# Mutating a minibinder against GreA

## The starting design

The target is the bacterial transcription elongation factor GreA. All structures and binding outcomes here come from computer prediction, not from measurement.

Target sequence: MSNESNESNEIEQKKKKIKAELDKLKYEFKIELPKVIAEARAYGDLKENAEYHAARERQSFVQARIGQLGQQLAQLNDIDLSSLPADRVGYGSTVTVISRDTDDRVEFTFVSSNEVNPSEGKISLSSPVGLALQNKTVGDEVQVVIPTGKRTYYLEKLVTLHGNELEKKAE

Starting binder: RRRRRSRRERLRELRERIIEFLIDFFGADEQNAEEVLESEEGRERLREFIRRFFSGEGGREIAEMLEELFRALQ

Predicted complex (target, then binder):
């Protein structure tokens, strides 16, 4: 086995997780939800109303999720690892930054805009935060504009999409 | 009938301000930002992320808005 296949395992693991979730959602969308909806319509007016609406809301959510995950999978299939920076912040990088004011740490991952979920620490590389950190590496300090001014953050840890892990602890 | 904002209207504005912040600062699209706020778990994770990222004064306003929204939804 070549070392290149080992370095791409993280991308393949992400694809595998996405494919598994897609399979579950597609089964729910195509098989389970139509049965639940049909059963809800067969029952009386009051029960059909509540269960029918809940099933329709789930159906809409599942359909949107299938679309979102499909786009993520297509993006992963199009990645050319040789064209991405191996030692700098870029698409798919996970970083740990430290506030120079408080020593608090936060970890987040740079994704495309359609994958952004701040509650999971996924933010856009093209956002103000992403632009400040783009092309930086461990040991760099960046200034990020926040609502009340600027804050300085130290880039302590970087994991690139290649699976390279870099770390330079702050003092 | 209309001399000041109702409690529900004020909470809707608060939610919209939080969504606008997520779009502007983190690059979320509107649907993803709304989905983050739909569940209690998503809101709690967002609260923790904001508290850690902004630390101190910079994040206080957003964290307070998020806490106010949480209490109103209980």
């Amino acid at each position: 086995m070549s070392n290149e296949s080992n370095e791409s395992n993280e991308i393949e693991q992400k694809k595998k997780k996405i494919k598994a979730e897609l399979d579950k959602l597609k089964y729910e969308f195509k098989i389970e939800l139509p049965k639940v909806i049909a059963e809800a319509r067969a029952y009386g007016d009051l029960k059909e109303n509540a269960e029918y609406h809940a099933a329709r809301e789930r159906q809409s959510f599942v359909q949107a999720r299938i679309g979102q995950l499909g786009q993520q999978l297509a993006q992963l299939n199009d990645i050319d690892l040789s064209s991405l920076p191996a030692d700098r912040v870029g698409y798919g990088s996970t970083v740990t930054v430290i506030s120079r004011d408080t020593d608090d740490r936060v970890e987040f991952t740079f994704v495309s805009s359609n994958e952004v979920n701040p509650s999971e620490g996924k933010i856009s590389l093209s956002s103000p935060v992403g632009l400040a950190l783009q092309n930086k590496t461990v040991g760099d300090e960046v200034q990020v504009v926040i609502p009340t001014g600027k804050r300085t953050y130290y880039l302590e840890k970087l994991v690139t999409l290649h699976g390279n892990e870099l770390e330079k602890k702050a003092e | 009938r209309r001399r000041r904002r109702s409690r529900r209207e004020r909470l809707r504005e608060l939610r919209e301000r939080i969504i606008e912040f997520l779009i502007d600062f983190f690059g979320a699209d509107e649907q993803n930002a709304e989905e983050v706020l739909e569940s209690e778990e998503g809101r709690e994770r967002l609260r923790e992320f904001i508290r850690r990222f902004f630390s101190g004064e910079g994040g206080r306003e957003i964290a307070e808005m998020l806490e106010e929204l949480f209490r109103a939804l209980q």

The binder is helical and has 74 residues, so any higher residue number belongs to the target. From its first helix, Phe21 and Phe25 reach the target patch around Ile146 and Pro147, while Phe26 rests on Pro118 and Ile123. Asn32, in the second helix, hydrogen-bonds to the backbone of Asn114 and Val116. The third helix lays Phe49 and Phe53 across the strand residues Val106 and Phe108.

Each round mutates the baseline, meaning the best design so far, which at first is this one.

## Round 1: F25W/F53L/S55G

Phe25 contacts Val129, Val144 and Ile146; Phe53 covers Val106, Phe108 and Val129; Ser55 hydrogen-bonds to Thr102 and Asp104. With these mutations, contact with the target should strengthen greatly, and the variant becomes the baseline.

Trp25 spans Pro128, Val145, Ile146 and Pro147, and Leu53 meets Phe108 and Tyr153. Gly55 gives up the serine's hydrogen bonds, but Arg51 forms a salt bridge with Asp104 and Phe49 extends to Pro118 and Ile123. Tryptophan's broad ring plausibly suits the proline-flanked patch, though the three mutations share the credit.

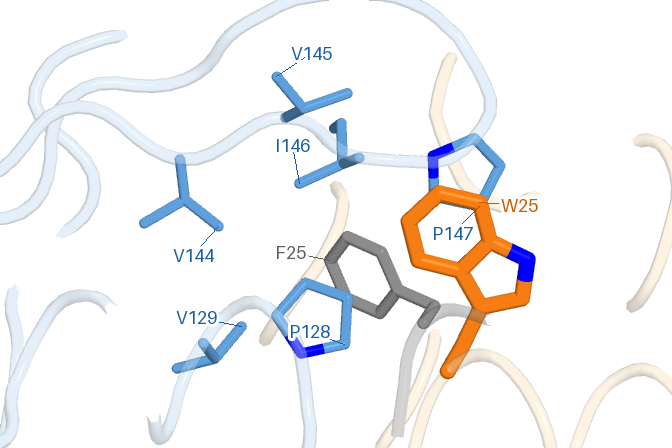
F25W near target Pro128, Val145, Ile146 and Pro147, with the old side chain gray, the new one orange and target residues blue. Throughout, dashed lines are the polar contacts of just the one model drawn; the discussion ignores those that don't recur across predictions.

## Round 2: W25F/F49L/G58T

Trp25 covers the proline-flanked patch, Phe49 bridges Val106, Phe108, Pro118, Gly121 and Ile123, and Gly58 grazes Thr148. Predicted binding after these mutations is much weaker.

Phe25 reaches only Val129 and Ile146, and Leu49 only Val106. Thr58 adds hydrogen bonds to Thr148 and Arg151, which apparently cannot repay the lost nonpolar surface.

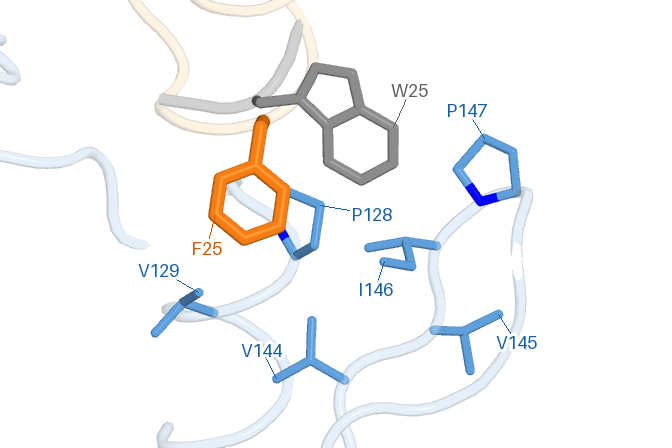
W25F beside target Pro128, Val129, Ile146 and Pro147.

## Round 3: F26Y/D29E/N32Q

Phe26 rests on Pro118 and Ile123, Asp29 brushes Ser113 and Asn114, and Asn32 bonds to the Asn114 backbone. Next to the baseline, this variant is predicted to bind far worse.

No reliable binding arrangement emerges, so any explanation is tentative. Tyrosine's hydroxyl may fit poorly among nonpolar neighbours, or the longer glutamine may miss its backbone partner.

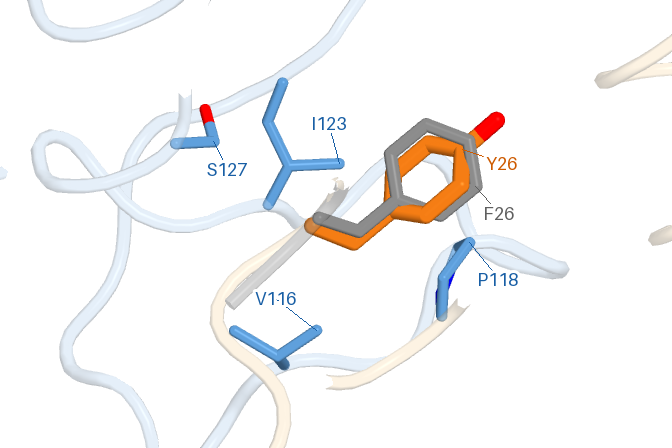
F26Y laid onto the earlier design's pose, near target Val116, Pro118 and Ile123.

## Round 4: N32W/L46Y/R52V

Asn32 bonds to the Asn114 backbone, Leu46 touches Pro118, and Arg52 lies along Val106 while bonding to the Arg105 backbone. Computed binding falls far below the baseline's.

The variant cannot be placed with confidence. Two larger rings may crowd the target's loop, and valine has no side-chain donor to replace arginine's.

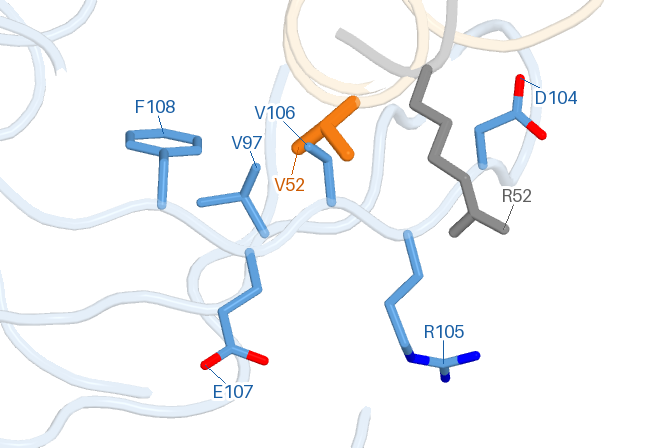
R52V laid onto the earlier design's pose, near target Arg105 and Val106.

## Round 5: D29M/F49Y/E57L

Asp29 and Glu57 only skim Ser113 and Thr148, respectively, whereas Phe49 sits between the target's strand and loop. When these mutations are applied, binding should weaken sharply.

The binder shifts. Met29 gains Ser113 and Leu57 stays marginal, while Tyr49 loses Phe108, Pro118 and Ile123. The added hydroxyl may keep the ring from settling into that nonpolar site.

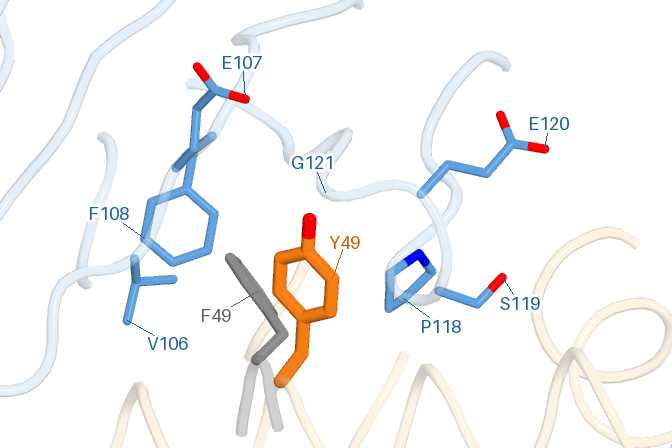
F49Y among target Val106, Phe108, Pro118, Ser119 and Gly121.

## Round 6: L53K/F54H/E57I

Leu53 contacts Phe108 and Tyr153, Phe54 contacts Ile146 and Pro147, and Glu57 grazes Thr148. Binding afterwards is expected to be much weaker.

The pose moves again: Lys53 finds no steady partner, His54 ends up at Val106, and Ile57 makes only glancing contacts. Putting a charge and a polar ring against hydrophobic surface is the likely cost.

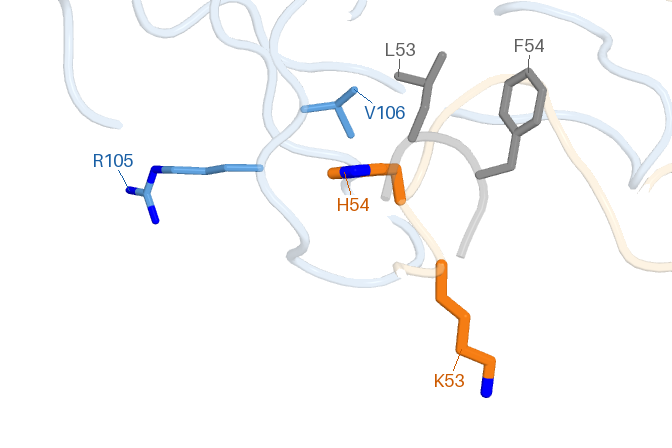
F54H/L53K near target Arg105 and Val106, with the old binder laid onto the new pose.

## Round 7: G27A/N32H/L53M

Gly27 lies lightly against Ser113 and Ser124, Asn32 bonds to the Asn114 backbone, and Leu53 meets Phe108 and Tyr153. Against the baseline, the variant is modelled as a far poorer binder.

Ala27 bonds through its backbone to Ser113, His32 switches to Val116, and Met53 adds Val106 and Val129. Elsewhere, the Val36 and Leu46 contacts and the Arg51 salt bridge disappear. Local gains may come at the expense of the overall fit.

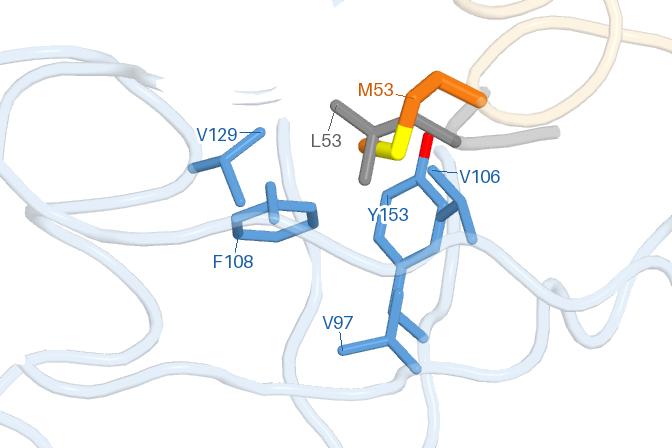
L53M near target Val106, Phe108, Val129 and Tyr153, with the old binder laid onto the new pose.

## Round 8: D29S/R51Y/L53I

Asp29 brushes Ser113, Arg51 pairs with Asp104, and Leu53 touches Phe108 and bonds through its backbone to Tyr153. The mutated binder's predicted binding is far worse than the baseline's.

Ser29 gains a backbone bond with Ser113, but Tyr51 has no lasting contact. Ile53 trades Tyr153 for Val106 and a backbone bond to Arg151, and Phe49 loses Ile123. Both the missing salt bridge and the altered packing could contribute.

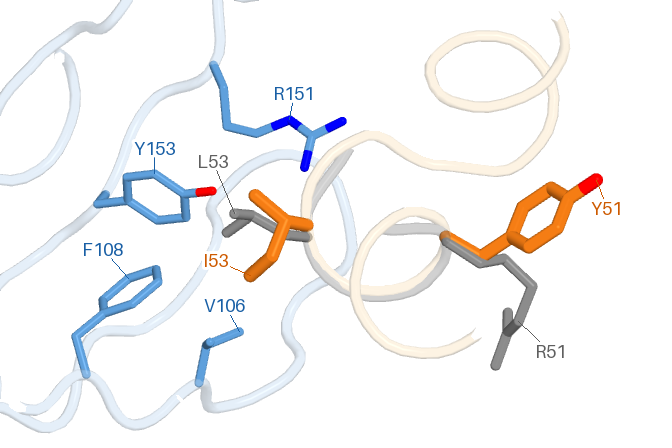
L53I/R51Y near target Val106, Phe108, Arg151 and Tyr153, with the old binder laid onto the new pose.

## Round 9: F21L/L22I/F49L

Phe21 leans on Pro147, Leu22 grazes Pro118, and Phe49 links strand and loop. Once these are mutated, contact with the target should weaken greatly.

Leu21 loses hold of the target, Ile22 remains peripheral, and Leu49 keeps only Pro118. As in round 2, leucine seems too small to span the site at position 49.

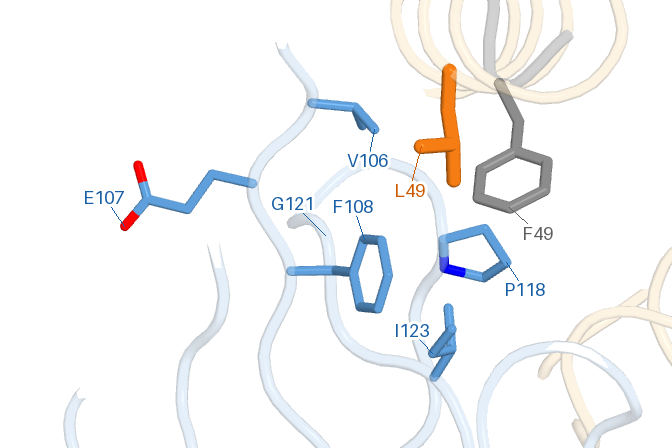
F49L among target Val106, Phe108, Pro118 and Ile123.

## Round 10: F49W/L53F/G55K

Phe49 and Leu53 share Phe108, and Gly55 just reaches Thr102. Computed binding after these mutations is much weaker.

Trp49 hydrogen-bonds to the Pro118 backbone but loses Gly121 and Ile123. Phe53 adds Val106 and loses the bond to Tyr153, while Lys55 pairs with Asp104. Two enlarged neighbours may unseat the binder, since Phe21 and Val36 also lose contact.

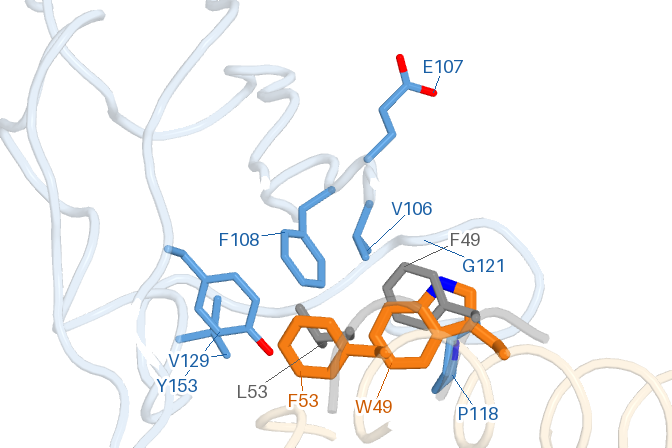
F49W/L53F near target Val106, Phe108, Pro118 and Tyr153.

## Round 11: V36L/R45M/E57Q

Val36 touches Asn117, Arg45 lies against Ser119, and Glu57 skims Thr148. Compared with the baseline, the variant is expected to bind far worse.

Leu36 adds Pro118, Met45 keeps Ser119, and Gln57 has no steady contact. Arg51 and Arg52 lose Asp104 and Val106, respectively, but the contacts do not clearly explain so large a drop.

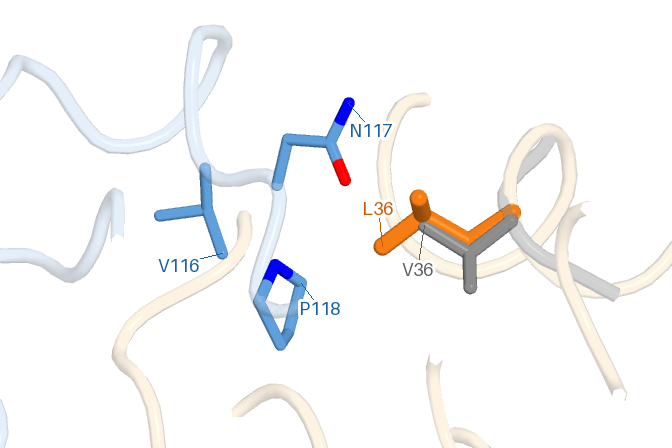
V36L near target Asn117 and Pro118, with the old binder laid onto the new pose.

## Round 12: D29P/V36I/G56R

Asp29 brushes Ser113 and Asn114, Val36 touches Asn117, and Gly56 has no regular partner. Predicted binding is better than the baseline's, and this variant takes its place.

Pro29 settles against Ser113 and Ile36 reaches both Asn117 and Ser119, while Arg56 makes no steady contact. Asn32 regains its bond to the Val116 backbone, and Phe54's backbone bonds to Arg151. Proline may stiffen the binder's loop, and isoleucine extends valine's branched shape, but neither effect is isolated.

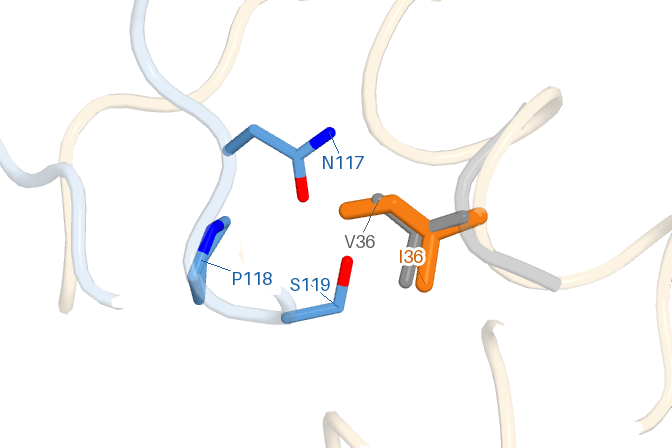
V36I near target Asn117, Pro118 and Ser119, with the old binder laid onto the new pose.

## Round 13: W25Y/P29D/I36L

Trp25 covers Pro128 and Val145 through Pro147, Pro29 meets Ser113, and Ile36 touches Asn117 and Ser119. With these mutations, binding should weaken.

Tyr25 retains most of the patch but misses Val145, and Phe21 and Phe54 both lose Pro147. Asp29 bonds to Ser113 through its backbone, and Leu36 exchanges Ser119 for Pro118. Thinner coverage around Pro147 is a plausible cause.

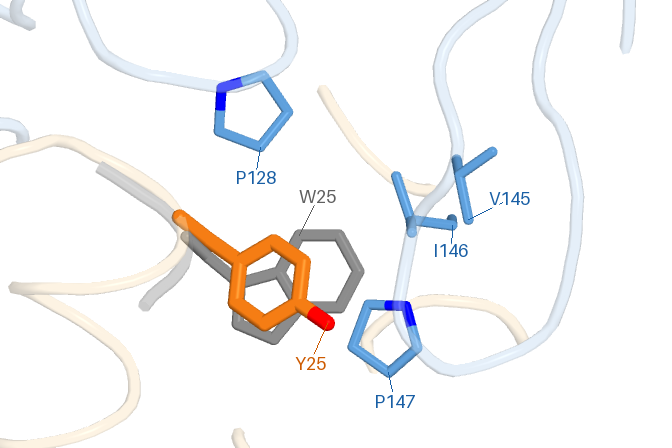
W25Y beside target Pro128, Val145, Ile146 and Pro147.

## Round 14: F26E/G27S/I36S

Phe26 rests on Pro118 and Ile123, Gly27 skims Ser113 and Ser124, and Ile36 meets Asn117 and Ser119. Modelled binding afterwards is much weaker.

No dependable pose is found. Glutamate would put a charge against nonpolar residues, and Ser36 probably offers too little surface to replace isoleucine.

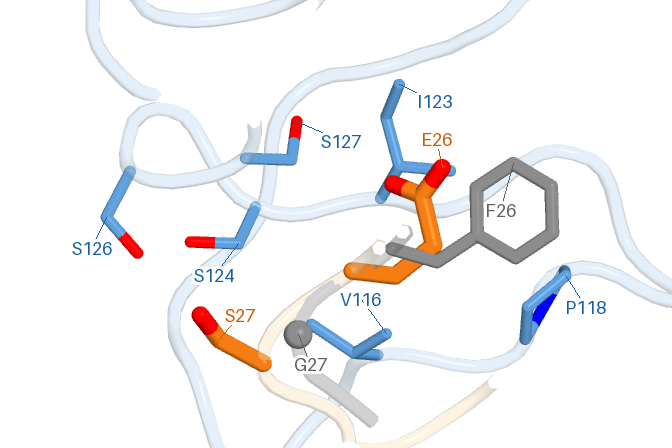
F26E/G27S laid onto the earlier design's pose, near target Pro118, Ile123 and Ser124.

## Round 15: L22H/F26I/F54P

Leu22 grazes Pro118, Phe26 covers Pro118 and Ile123, and Phe54 contacts Ile146 and Pro147. Next to the baseline, this variant is predicted to bind far worse.

Its placement is uncertain. Two aromatic contacts are removed together, and proline, lacking a backbone NH, may distort the end of the third helix.

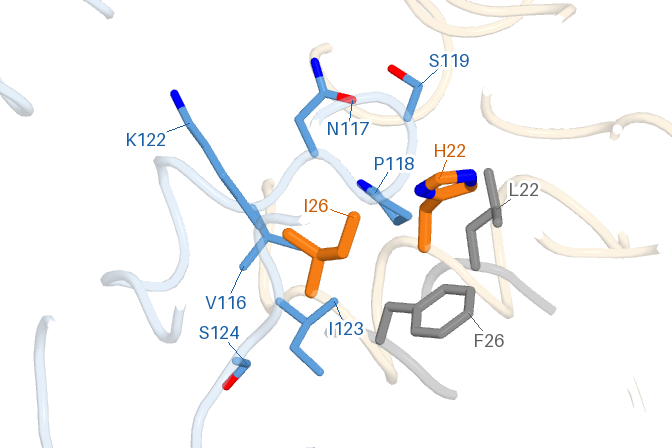
F26I/L22H laid onto the earlier design's pose, near target Pro118, Ile123 and Ser124.

## Round 16: P29Q/F49Y/L53M

Pro29 meets Ser113, Phe49 spans from Phe108 to Ile123, and Leu53 touches Phe108 and Tyr153. The variant's computed binding is far below the baseline's.

Gln29 hydrogen-bonds to Ser113, and Met53 again reaches Val106 and Val129. Tyr49 bonds to the Glu107 backbone but loses Phe108 and Ile123, as it did in round 5. New hydrogen bonds seem a poor exchange for that packing.

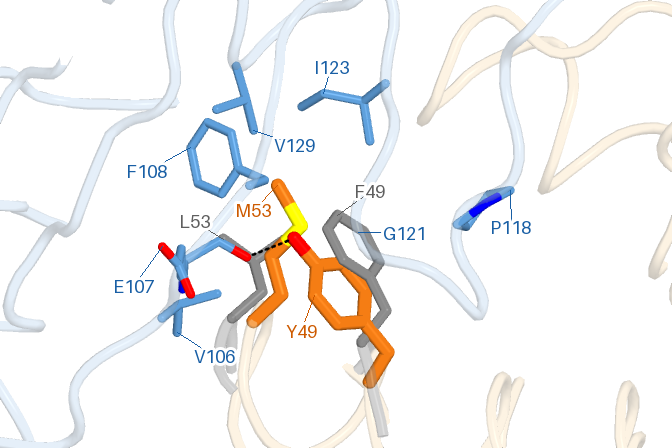
F49Y/L53M near target Val106, Glu107, Phe108 and Ile123.

## Round 17: G27D/R45E/F54R

Gly27 lies close to Ser113 and Ser124, Arg45 contacts Ser119, and Phe54 rests on Ile146 and Pro147. When these mutations are applied, binding should weaken sharply.

The complex has no trustworthy arrangement. Aspartate may not fit where glycine does, and arginine is probably a poor match for the nonpolar patch.

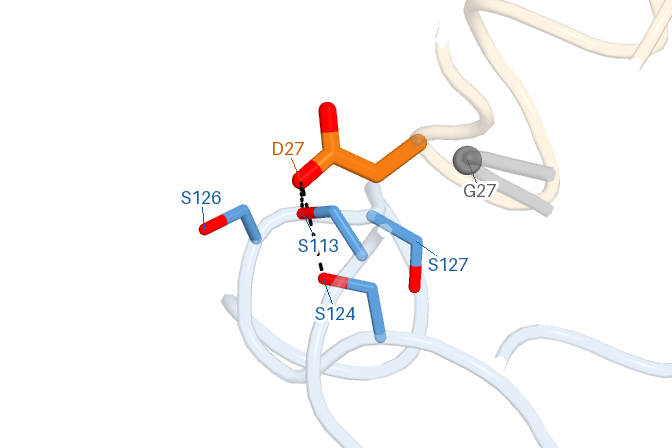
G27D near target Ser113, Ser124, Ser126 and Ser127.

## The best design

The best design comes from round 12 and carries F25W/D29P/V36I/F53L/S55G/G56R. Its interface is modelled with confidence, and it is predicted to bind far better than the start.

Final binder: RRRRRSRRERLRELRERIIEFLIDWFGAPEQNAEEILESEEGRERLREFIRRLFGREGGREIAEMLEELFRALQ

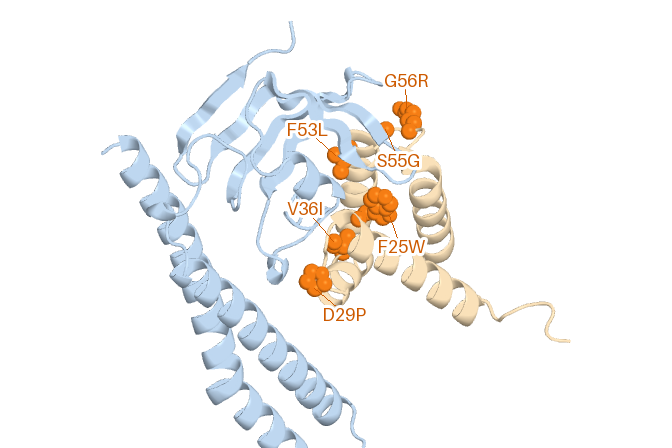
The final complex, with the target pale blue, the binder pale orange and side chains that differ from the start as orange spheres.

## What this target wants

The predictions favor nonpolar coverage of three neighbouring target surfaces. Around Pro128, Ile146 and Pro147, they favor the binder's broad Trp25, supported by Phe21 and Phe54. At Pro118 and Ile123, they favor Phe26, with Leu46 alongside. Over Val106 and Phe108, they favor Phe49, which also bridges to the loop, and the smaller Leu53 beside it. Variants with leucine, tyrosine or tryptophan at 49 all fare worse.

At the rim, the favored set is Pro29, Ile36, glycine at 27, and Asn32 and Arg52 as hydrogen-bond partners for the target's backbone. The predictions argue against charged or polar replacements at 26, 53 and 54, and against sacrificing aromatic packing for an extra hydrogen bond or salt bridge. Because every round changes several residues, these preferences are inferences from combinations.